Side-chain swaps in a nanobody against the gp18 domain-containing protein

The target is the cyanophage baseplate Pam3 plug gp18 domain-containing protein from an unclassified Pseudomonas.

Target sequence: MTTKTLSLPSSYSYFTFQSSLGSNAYTFSFRWLTRFSYYVVSLYDSSGTPVFQGRGLHPGMDLLSGLQLGLGRLYLVGEPATVANLGMTNVLTWEY

Starting nanobody, numbered sequentially along the chain: EVQLVESGGGLVQAGGSLRLSCVASGITLRGYQLAWYRQPPGNERDWVATIHGDIIVYADSVKGRFTVSRDNAKNTLYLQMNSLEPEDTATYYCWDYYSRIWGQGTLVTVSS

Computed backbone of the complex, before any changes:
């Protein structure tokens, strides 16, 4: 079992970036939901097709759960995310 | 029934050390993400540290002083607290992100 961490910026209520999971590139989208006080994450493949949209970012919750993509698990480790602490006291972890 | 039971709290002088334990029962853990939180008197619970697999993350206020470890055979999470300060006074709780269960807490009092 192998783990890799993905860097996340703090202080942005919305941002996107590209990173690979395995041999394929994906676009990650993070949006803070002020009313609910958590981020949602959306993931798009290289063609721009949604892999998933609007999944809550909570510690220990696998963002890839139930999709049967064979990509392993993707989850946050650390302090529950806020705009101020994202990527500082928590780390997005890909376990494959 | 899932239960988390903290122990090891007590009264200690500033600069001292304590080791807290959190024994889990009734859990088949998947993803093994466990955390320590603390609630200072009259305040909200603050995150202290998280462990998941090989990854451990600490709050800035405890880095270098506190160490988290886990004994899977005993289903027990530990918090070794060194160089304790009066601001570390709190009830300490363990938390399982999978089952979303809190323990009952163990009180740590650090005297100056």
């Amino acid at each position: 079992m192998t783990t890799k961490t993905l860097s996340l910026p703090s202080s942005y209520s919305y941002f996107t970036f590209q990173s690979s999971l395995g041999s394929n590139a994906y676009t990650f989208s993070f949006r803070w939901l002020t009313r609910f006080s958590y981020y949602v994450v959306s993931l798009y493949d290289s063609s721009g097709t949604p892999v998933f949209q609007g999944r809550g970012l909570h510690p220990g919750m696998d963002l890839l759960s139930g999709l049967q993509l064979g990509l392993g698990r993707l989850y946050l480790v650390g302090e529950p995310a806020t705009v101020a602490n994202l990527g500082m006291t928590n780390v997005l972890t890909w376990e494959y | 029934e899932v239960q988390l039971v903290e122990s090891g709290g007590g009264l200690v002088q500033a600069g001292g050390s304590l080791r807290l334990s959190c024994v889990a029962s009734g859990i088949t853990l998947r993803g093994y993400q466990l955390a320590w939180y603390r609630q200072p008197p009259g305040n909200e619970r603050d995150w202290v540290a998280t462990i998941h697999g090989d990854i451990i993350v600490y709050a800035d206020s405890v880095k270098g002083r506190f160490t988290v470890s886990r004994d899977n055979a005993k289903n027990t999470l530990y918090l070794q607290m060194n160089s304790l300060e009066p601001e570390d006074t709190a009830t300490y709780y363990c938390w399982d992100y999978y089952s979303r269960i809190w323990g009952q807490g163990t009180l740590v009092t650090v005297s100056s």

All structures and binding effects described here are computed, and none has been measured.

Round 1. Y97W, in CDR3, is predicted to diminish binding sharply relative to the starting design. The binder's Y97 rests against P59 in a target loop, a pairing that suits an aromatic face and a proline ring. Tryptophan keeps the aromatic character but is larger, and the variant has no reliable placement on the target. The extra bulk may be hard to accommodate in this setting. The starting sequence remains the working design.

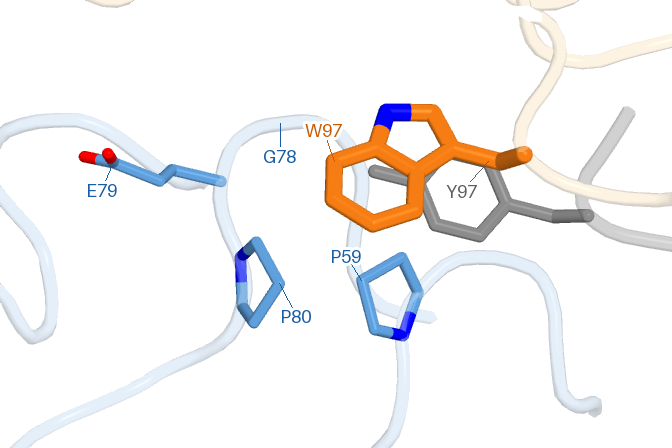
Y97W near target P59, G78, E79 and P80, with the old side chain in gray, the new one in orange and target residues in blue. These views use one predicted model apiece and draw its polar contacts as dashes; the text follows the consensus of the predictions, so the two can differ.

Round 2. With H52M/V57S/R100M, the modelled interface deteriorates severely. In CDR2, H52 lies against target Y75 and V77, while V57 covers target V77, G78 and T89; R100 in CDR3 has no persistent contact. The variant cannot be positioned with confidence. Losing the histidine ring or replacing a nonpolar valine with serine could each weaken the packing around target V77, but their effects cannot be separated. All three swaps are dropped.

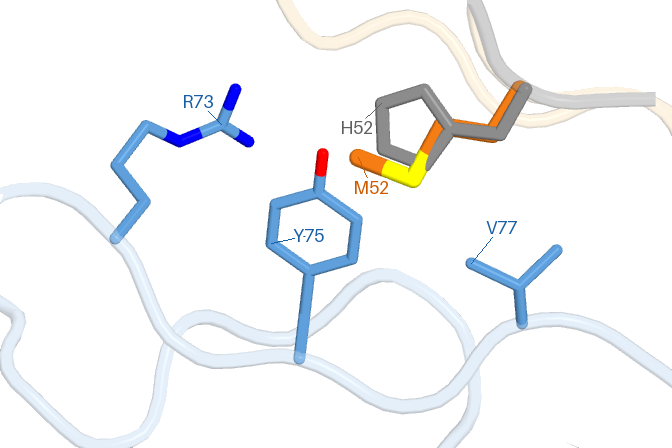
H52M overlaid on the earlier pose, with target R73, Y75 and V77.

Round 3. I55L, in CDR2, is predicted to diminish binding greatly. I55 sits on V77 and T93, both in target strands, whereas the leucine variant finds no dependable binding orientation. The two side chains are equal in size and similarly hydrophobic, which points to shape: isoleucine branches at the β-carbon, and leucine one carbon farther out. That difference may affect the fit or the local backbone. The working design keeps I55.

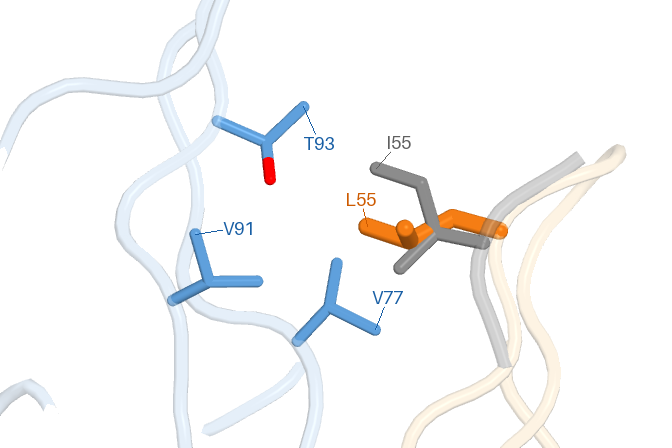
I55L beside target V77, V91 and T93.

Round 4. G53N, also in CDR2, leaves the modelled interface essentially unchanged. G53 has no lasting contact with the target. The new asparagine touches target M1 and hydrogen-bonds to target E95, and the binder's T50 gains a hydrogen bond to the backbone of target G78. These additions bring no net predicted benefit, perhaps because exposed polar groups bond about as well with water, or because glycine's backbone freedom is lost. The swap is not adopted.

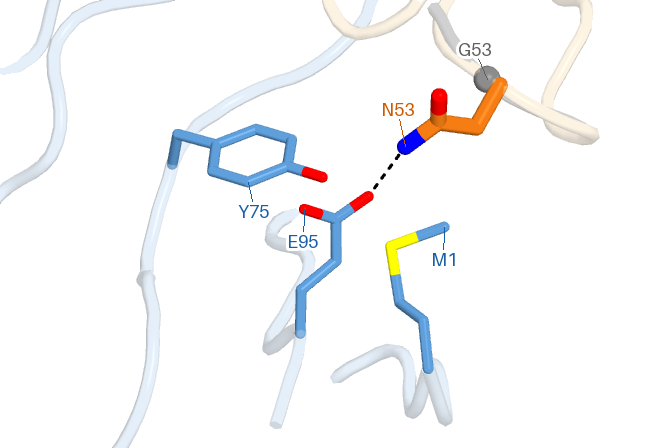
G53N with target M1, Y75 and E95.

Round 5. Q33V/H52F/Y97I, one swap in each CDR, makes the modelled interface deteriorate markedly. Q33 normally packs against target P59, G60 and V77 and hydrogen-bonds to the backbone of target L76 and G78. A valine side chain cannot form such bonds. The other swaps remove the polar ring atoms of H52, next to target Y75 and V77, and the aromatic ring of Y97, next to target P59. No convincing complex emerges, the cause cannot be assigned to one position, and the set is discarded.

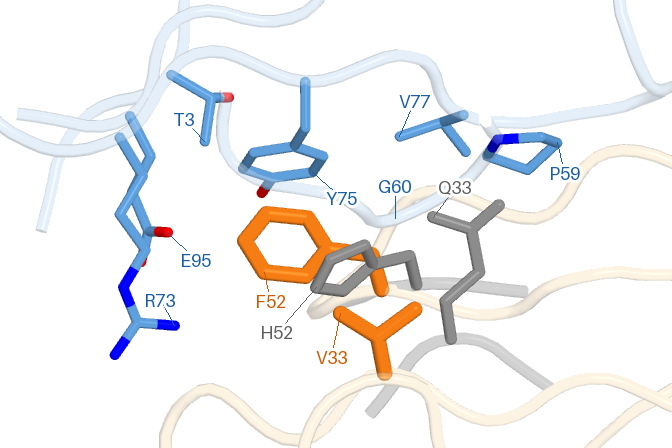
Q33V and H52F amid target P59, G60, Y75, V77 and nearby residues.

Round 6. R30E, in CDR1, is predicted to boost binding. Neither the arginine nor the glutamate makes a consistent contact with the target, so direct contacts do not explain the gain. Reversing the charge might alter longer-range electrostatics or the conformation of CDR1, which also carries Q33. The variant with E30 becomes the working design.

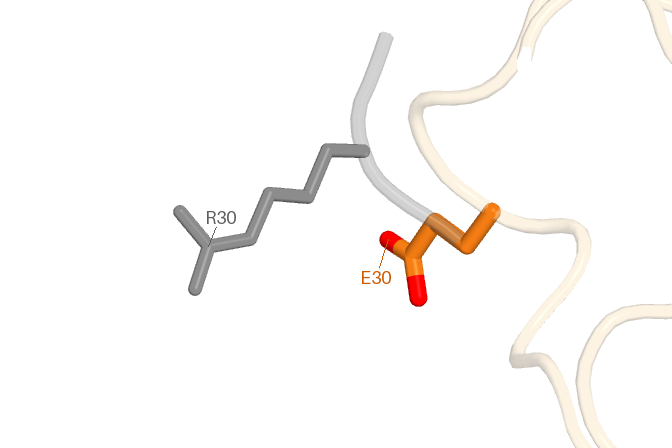
R30E, with the old binder overlaid on the new pose and no target residue close enough to draw.

Round 7. Y97W, now on the E30 background, is again predicted to diminish binding sharply. The working design has tyrosine against target P59, and with tryptophan the binder's position becomes uncertain, as in round 1. The charge reversal in CDR1 is evidently not enough to make the larger ring acceptable, and Y97 stays.

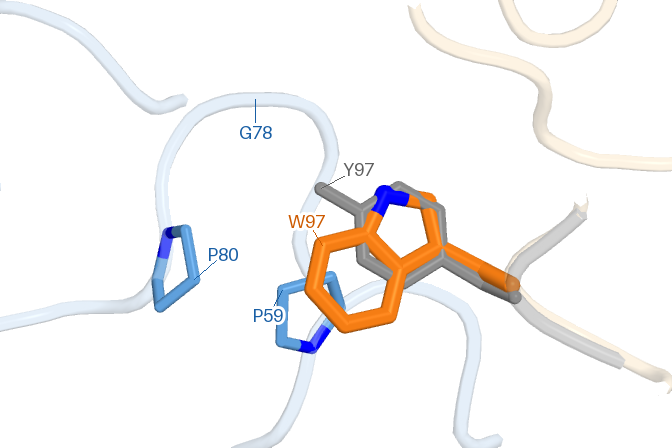
Y97W near target P59, G78 and P80.

Round 8. When G53N is added to the E30 design, the modelled interface deteriorates substantially. G53 still makes no regular contact, but this time the asparagine variant has no trustworthy pose in which to assess bonding to target E95. Only binder position 30 distinguishes this variant from that of round 4, and the contacts do not show why it should matter. A swap that is neutral in one background can be costly in another. G53 is retained.

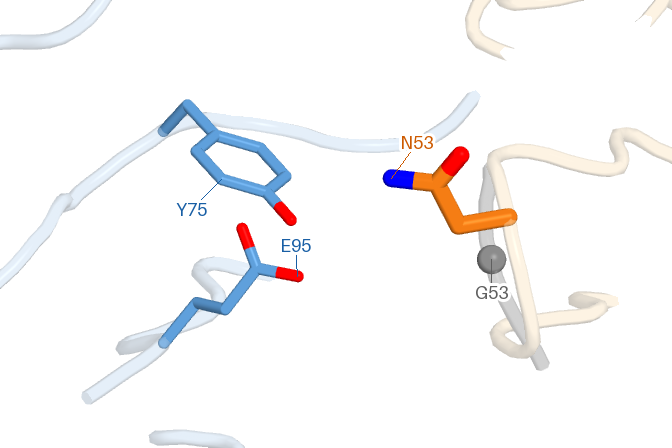
G53N with target Y75 and E95.

Round 9. Q33I/T50R/V57Y is predicted to diminish binding by a wide margin. In the working design, Q33 bonds to the backbone of target L76 and G78, T50 in CDR2 lies on target G78, and V57 meets target G78 and T89. Isoleucine removes the bonding amide, while arginine and tyrosine bring much more bulk to a close approach over a glycine. Any of these could account for the lack of a well-defined complex, and none is carried forward.

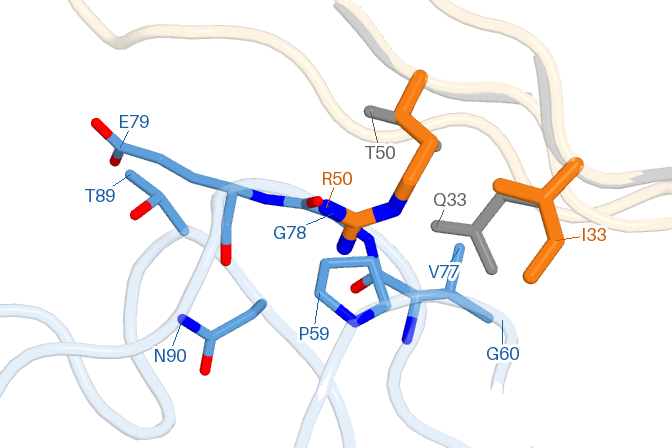
Q33I and T50R overlaid on the earlier pose, with target P59, V77, G78, E79 and nearby residues.

Round 10. With T50S, the modelled interface improves greatly. T50 only packs against target G78; S50 keeps that contact and also hydrogen-bonds to the G78 backbone. Elsewhere, the binder's I55 loses contact with target T93. Removing threonine's methyl group plausibly lets the hydroxyl settle more comfortably against the exposed main chain. Threonine made a bond to the same backbone in round 4 without an overall gain, so the smaller size may matter as well as the bond. S50 joins E30 in the working design.

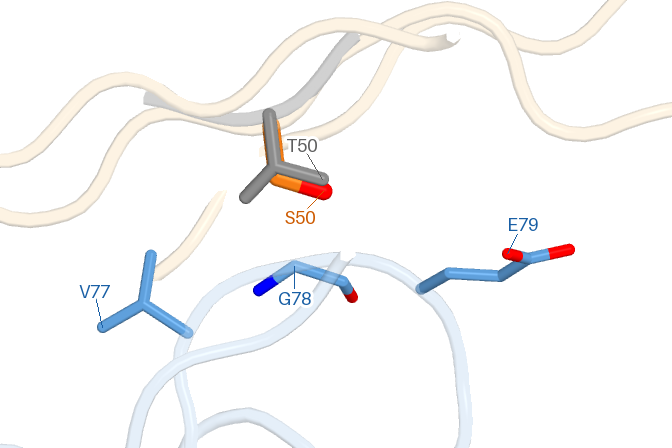
T50S beside target V77, G78 and E79.

Round 11. Under Q33E/I55M/V57S, the modelled interface deteriorates heavily, and no stable placement is found. Glutamate has nearly the shape of Q33, but it is charged and cannot donate side-chain hydrogen bonds, a likely handicap next to the backbone of target L76 and G78. I55 and V57 both contact target V77, and their replacements exchange branched hydrocarbon for a flexible chain and a small polar group. The individual costs are unknown, and the working design is unchanged.

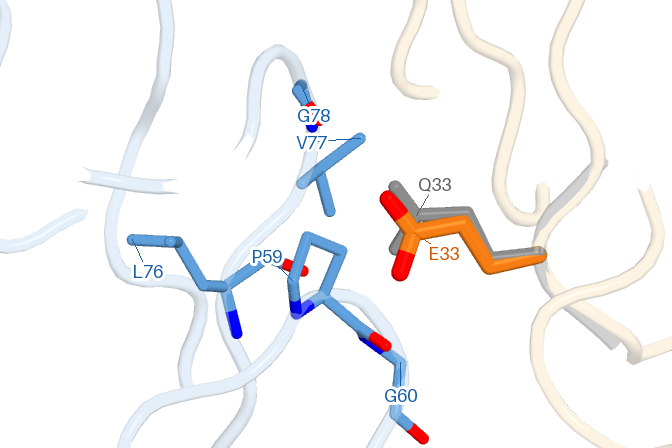
Q33E overlaid on the earlier pose, with target P59, G60, L76, V77 and G78.

Round 12. Y97K is predicted to diminish binding strongly. The contact between Y97 and target P59 gives way to a complex too uncertain to interpret. Lysine is flexible and charged, with no flat face to lay against proline, so the result is consistent with a preference for an aromatic ring here. The swap is set aside.

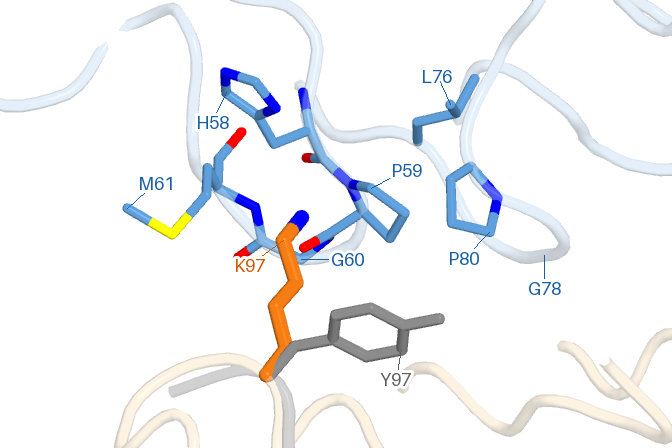
Y97K overlaid on the earlier pose, with target P59, P80 and surrounding residues.

Round 13. Y32N/I55V/Y97W is predicted to boost binding. Position 32 in CDR1 has no sustained target contact as either tyrosine or asparagine. V55 preserves both the β-branching of isoleucine and its contact with target V77. W97 reaches target P80 as well as P59, and the binder's H52 adds a contact with target G60. Spanning two prolines suits a broad indole ring, but no swap can be credited individually. Since Y97W fared poorly in rounds 1 and 7, its acceptance here probably depends on S50, N32, V55 or some combination. All three swaps enter the working design.

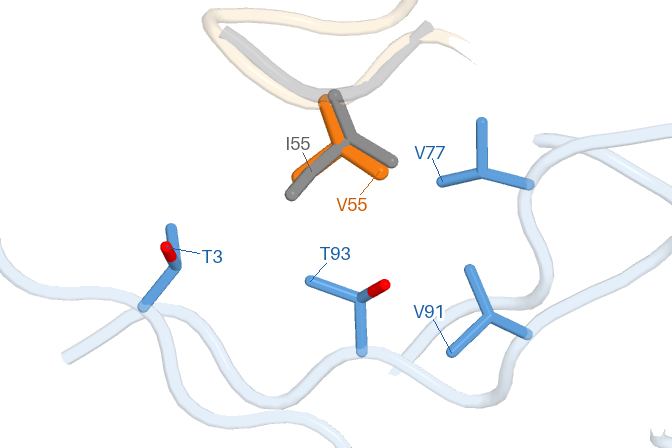
I55V with target T3, V77, V91 and T93.

Round 14. The modelled interface deteriorates steeply with Q33F/S50T/V55I. Q33 and S50 supply the working design's hydrogen bonds to the target backbone at L76 and G78, and V55 touches target V77. Phenylalanine removes the amide, while the two reversions each restore a carbon, one at a position where serine was clearly favored in round 10. The variant lacks a credible pose, the contributions remain entangled, and the swaps are not kept.

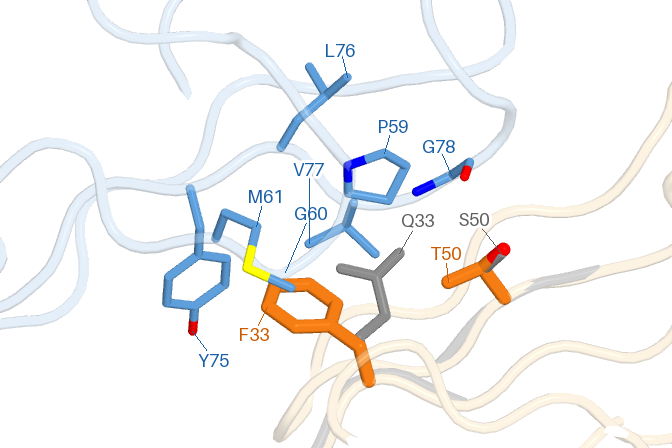
Q33F and S50T overlaid on the earlier pose, with target P59, G60, L76, V77, G78 and nearby residues.

Round 15. Q33F alone is predicted to diminish binding drastically, again leaving the binder without a settled position. This swap is therefore sufficient for a large loss, without the reversions of round 14. Glutamine combines packing on target P59, G60 and V77 with backbone bonds to target L76 and G78. A bulky phenyl ring probably crowds this site while leaving those backbone groups without partners. Q33 stays.

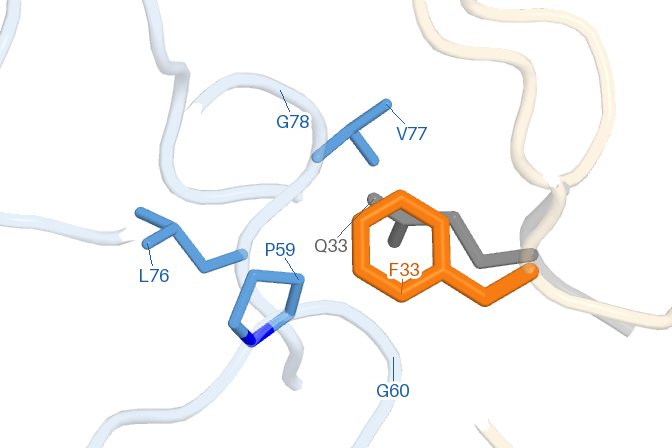
Q33F overlaid on the earlier pose, with target P59, G60, L76, V77 and G78.

Round 16. With H52Y, the modelled interface deteriorates considerably. The complex is still defined, and tyrosine touches the same target residues as histidine: G60, Y75 and V77. The identity of the contacts therefore does not explain the loss. The compact imidazole may simply fit this spot better than a longer phenol side chain. The working design retains H52.

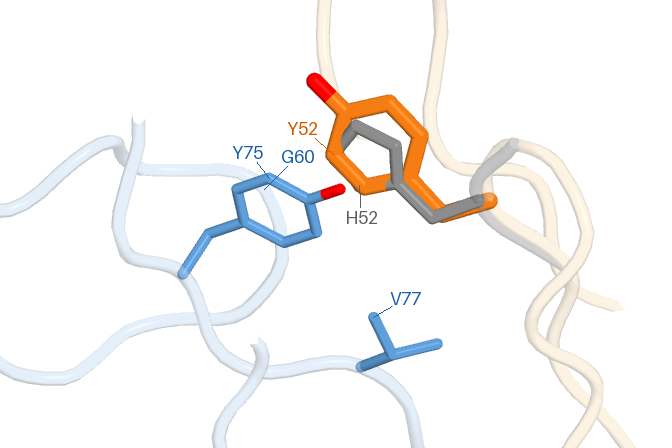
H52Y against target G60, Y75 and V77.

Round 17. S50L/H52F/V55I, all within CDR2, is predicted to diminish binding severely. Leucine removes the hydroxyl that bonds to target G78 and adds bulk there. Phenylalanine enlarges the ring facing target G60, Y75 and V77, and isoleucine extends the side chain beside target V77. No reliable arrangement is obtained. Crowding is a reasonable inference, though it cannot be traced to one swap, and the working design stands.

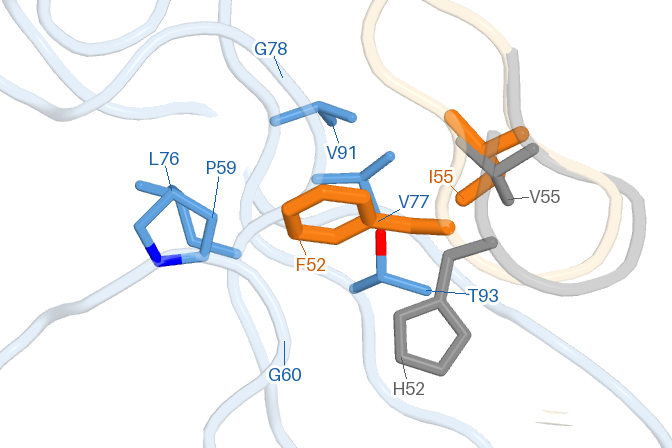
H52F and V55I overlaid on the earlier pose, with target G60, V77, V91, T93 and nearby residues.

The best design overall is that of round 13, which carries R30E/Y32N/T50S/I55V/Y97W. Its interface is modelled with confidence, and its predicted binding is far better than that of the starting nanobody.

Final sequence: EVQLVESGGGLVQAGGSLRLSCVASGITLEGNQLAWYRQPPGNERDWVASIHGDVIVYADSVKGRFTVSRDNAKNTLYLQMNSLEPEDTATYYCWDWYSRIWGQGTLVTVSS

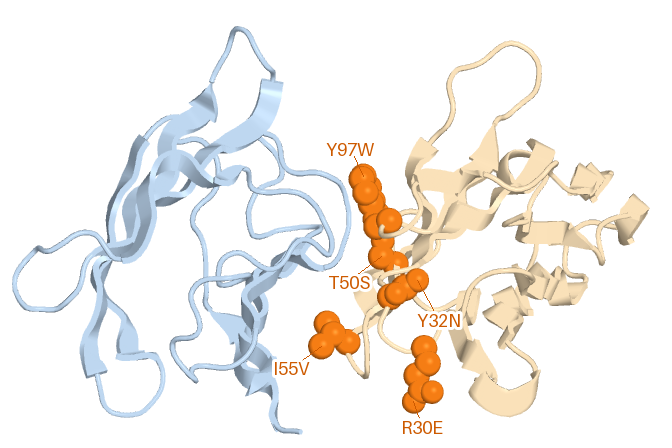
The final complex, with the target in pale blue, the binder in pale orange and side chains that differ from the start as orange spheres.

The predictions favor a binder that fits closely around target V77 and G78 and satisfies the nearby backbone. On the binder, that means glutamine at 33 to bond with target L76 and G78, and a small hydroxyl side chain, serine, at 50. Histidine is preferred at 52, against target G60, Y75 and V77. Compact, β-branched nonpolar residues at 55 and 57 cover target V77, although 57 was changed only in combination with other positions. Framework W47, never varied, lies on target G78, E79 and T89. Target P59 appears to want an aromatic partner at binder position 97, with tryptophan also reaching target P80 but succeeding only alongside N32, S50 and V55. Glutamate is favored over arginine at 30 despite making no steady contact.

The computed results argue against replacing the binder's Q33, adding bulk at 50 or 52, or placing leucine at 55 or lysine at 97. Asparagine at 53 is neutral at best. Greater size or hydrophobicity is no dependable route to better predicted binding on this surface, and each swap needs to be judged in the sequence that will carry it.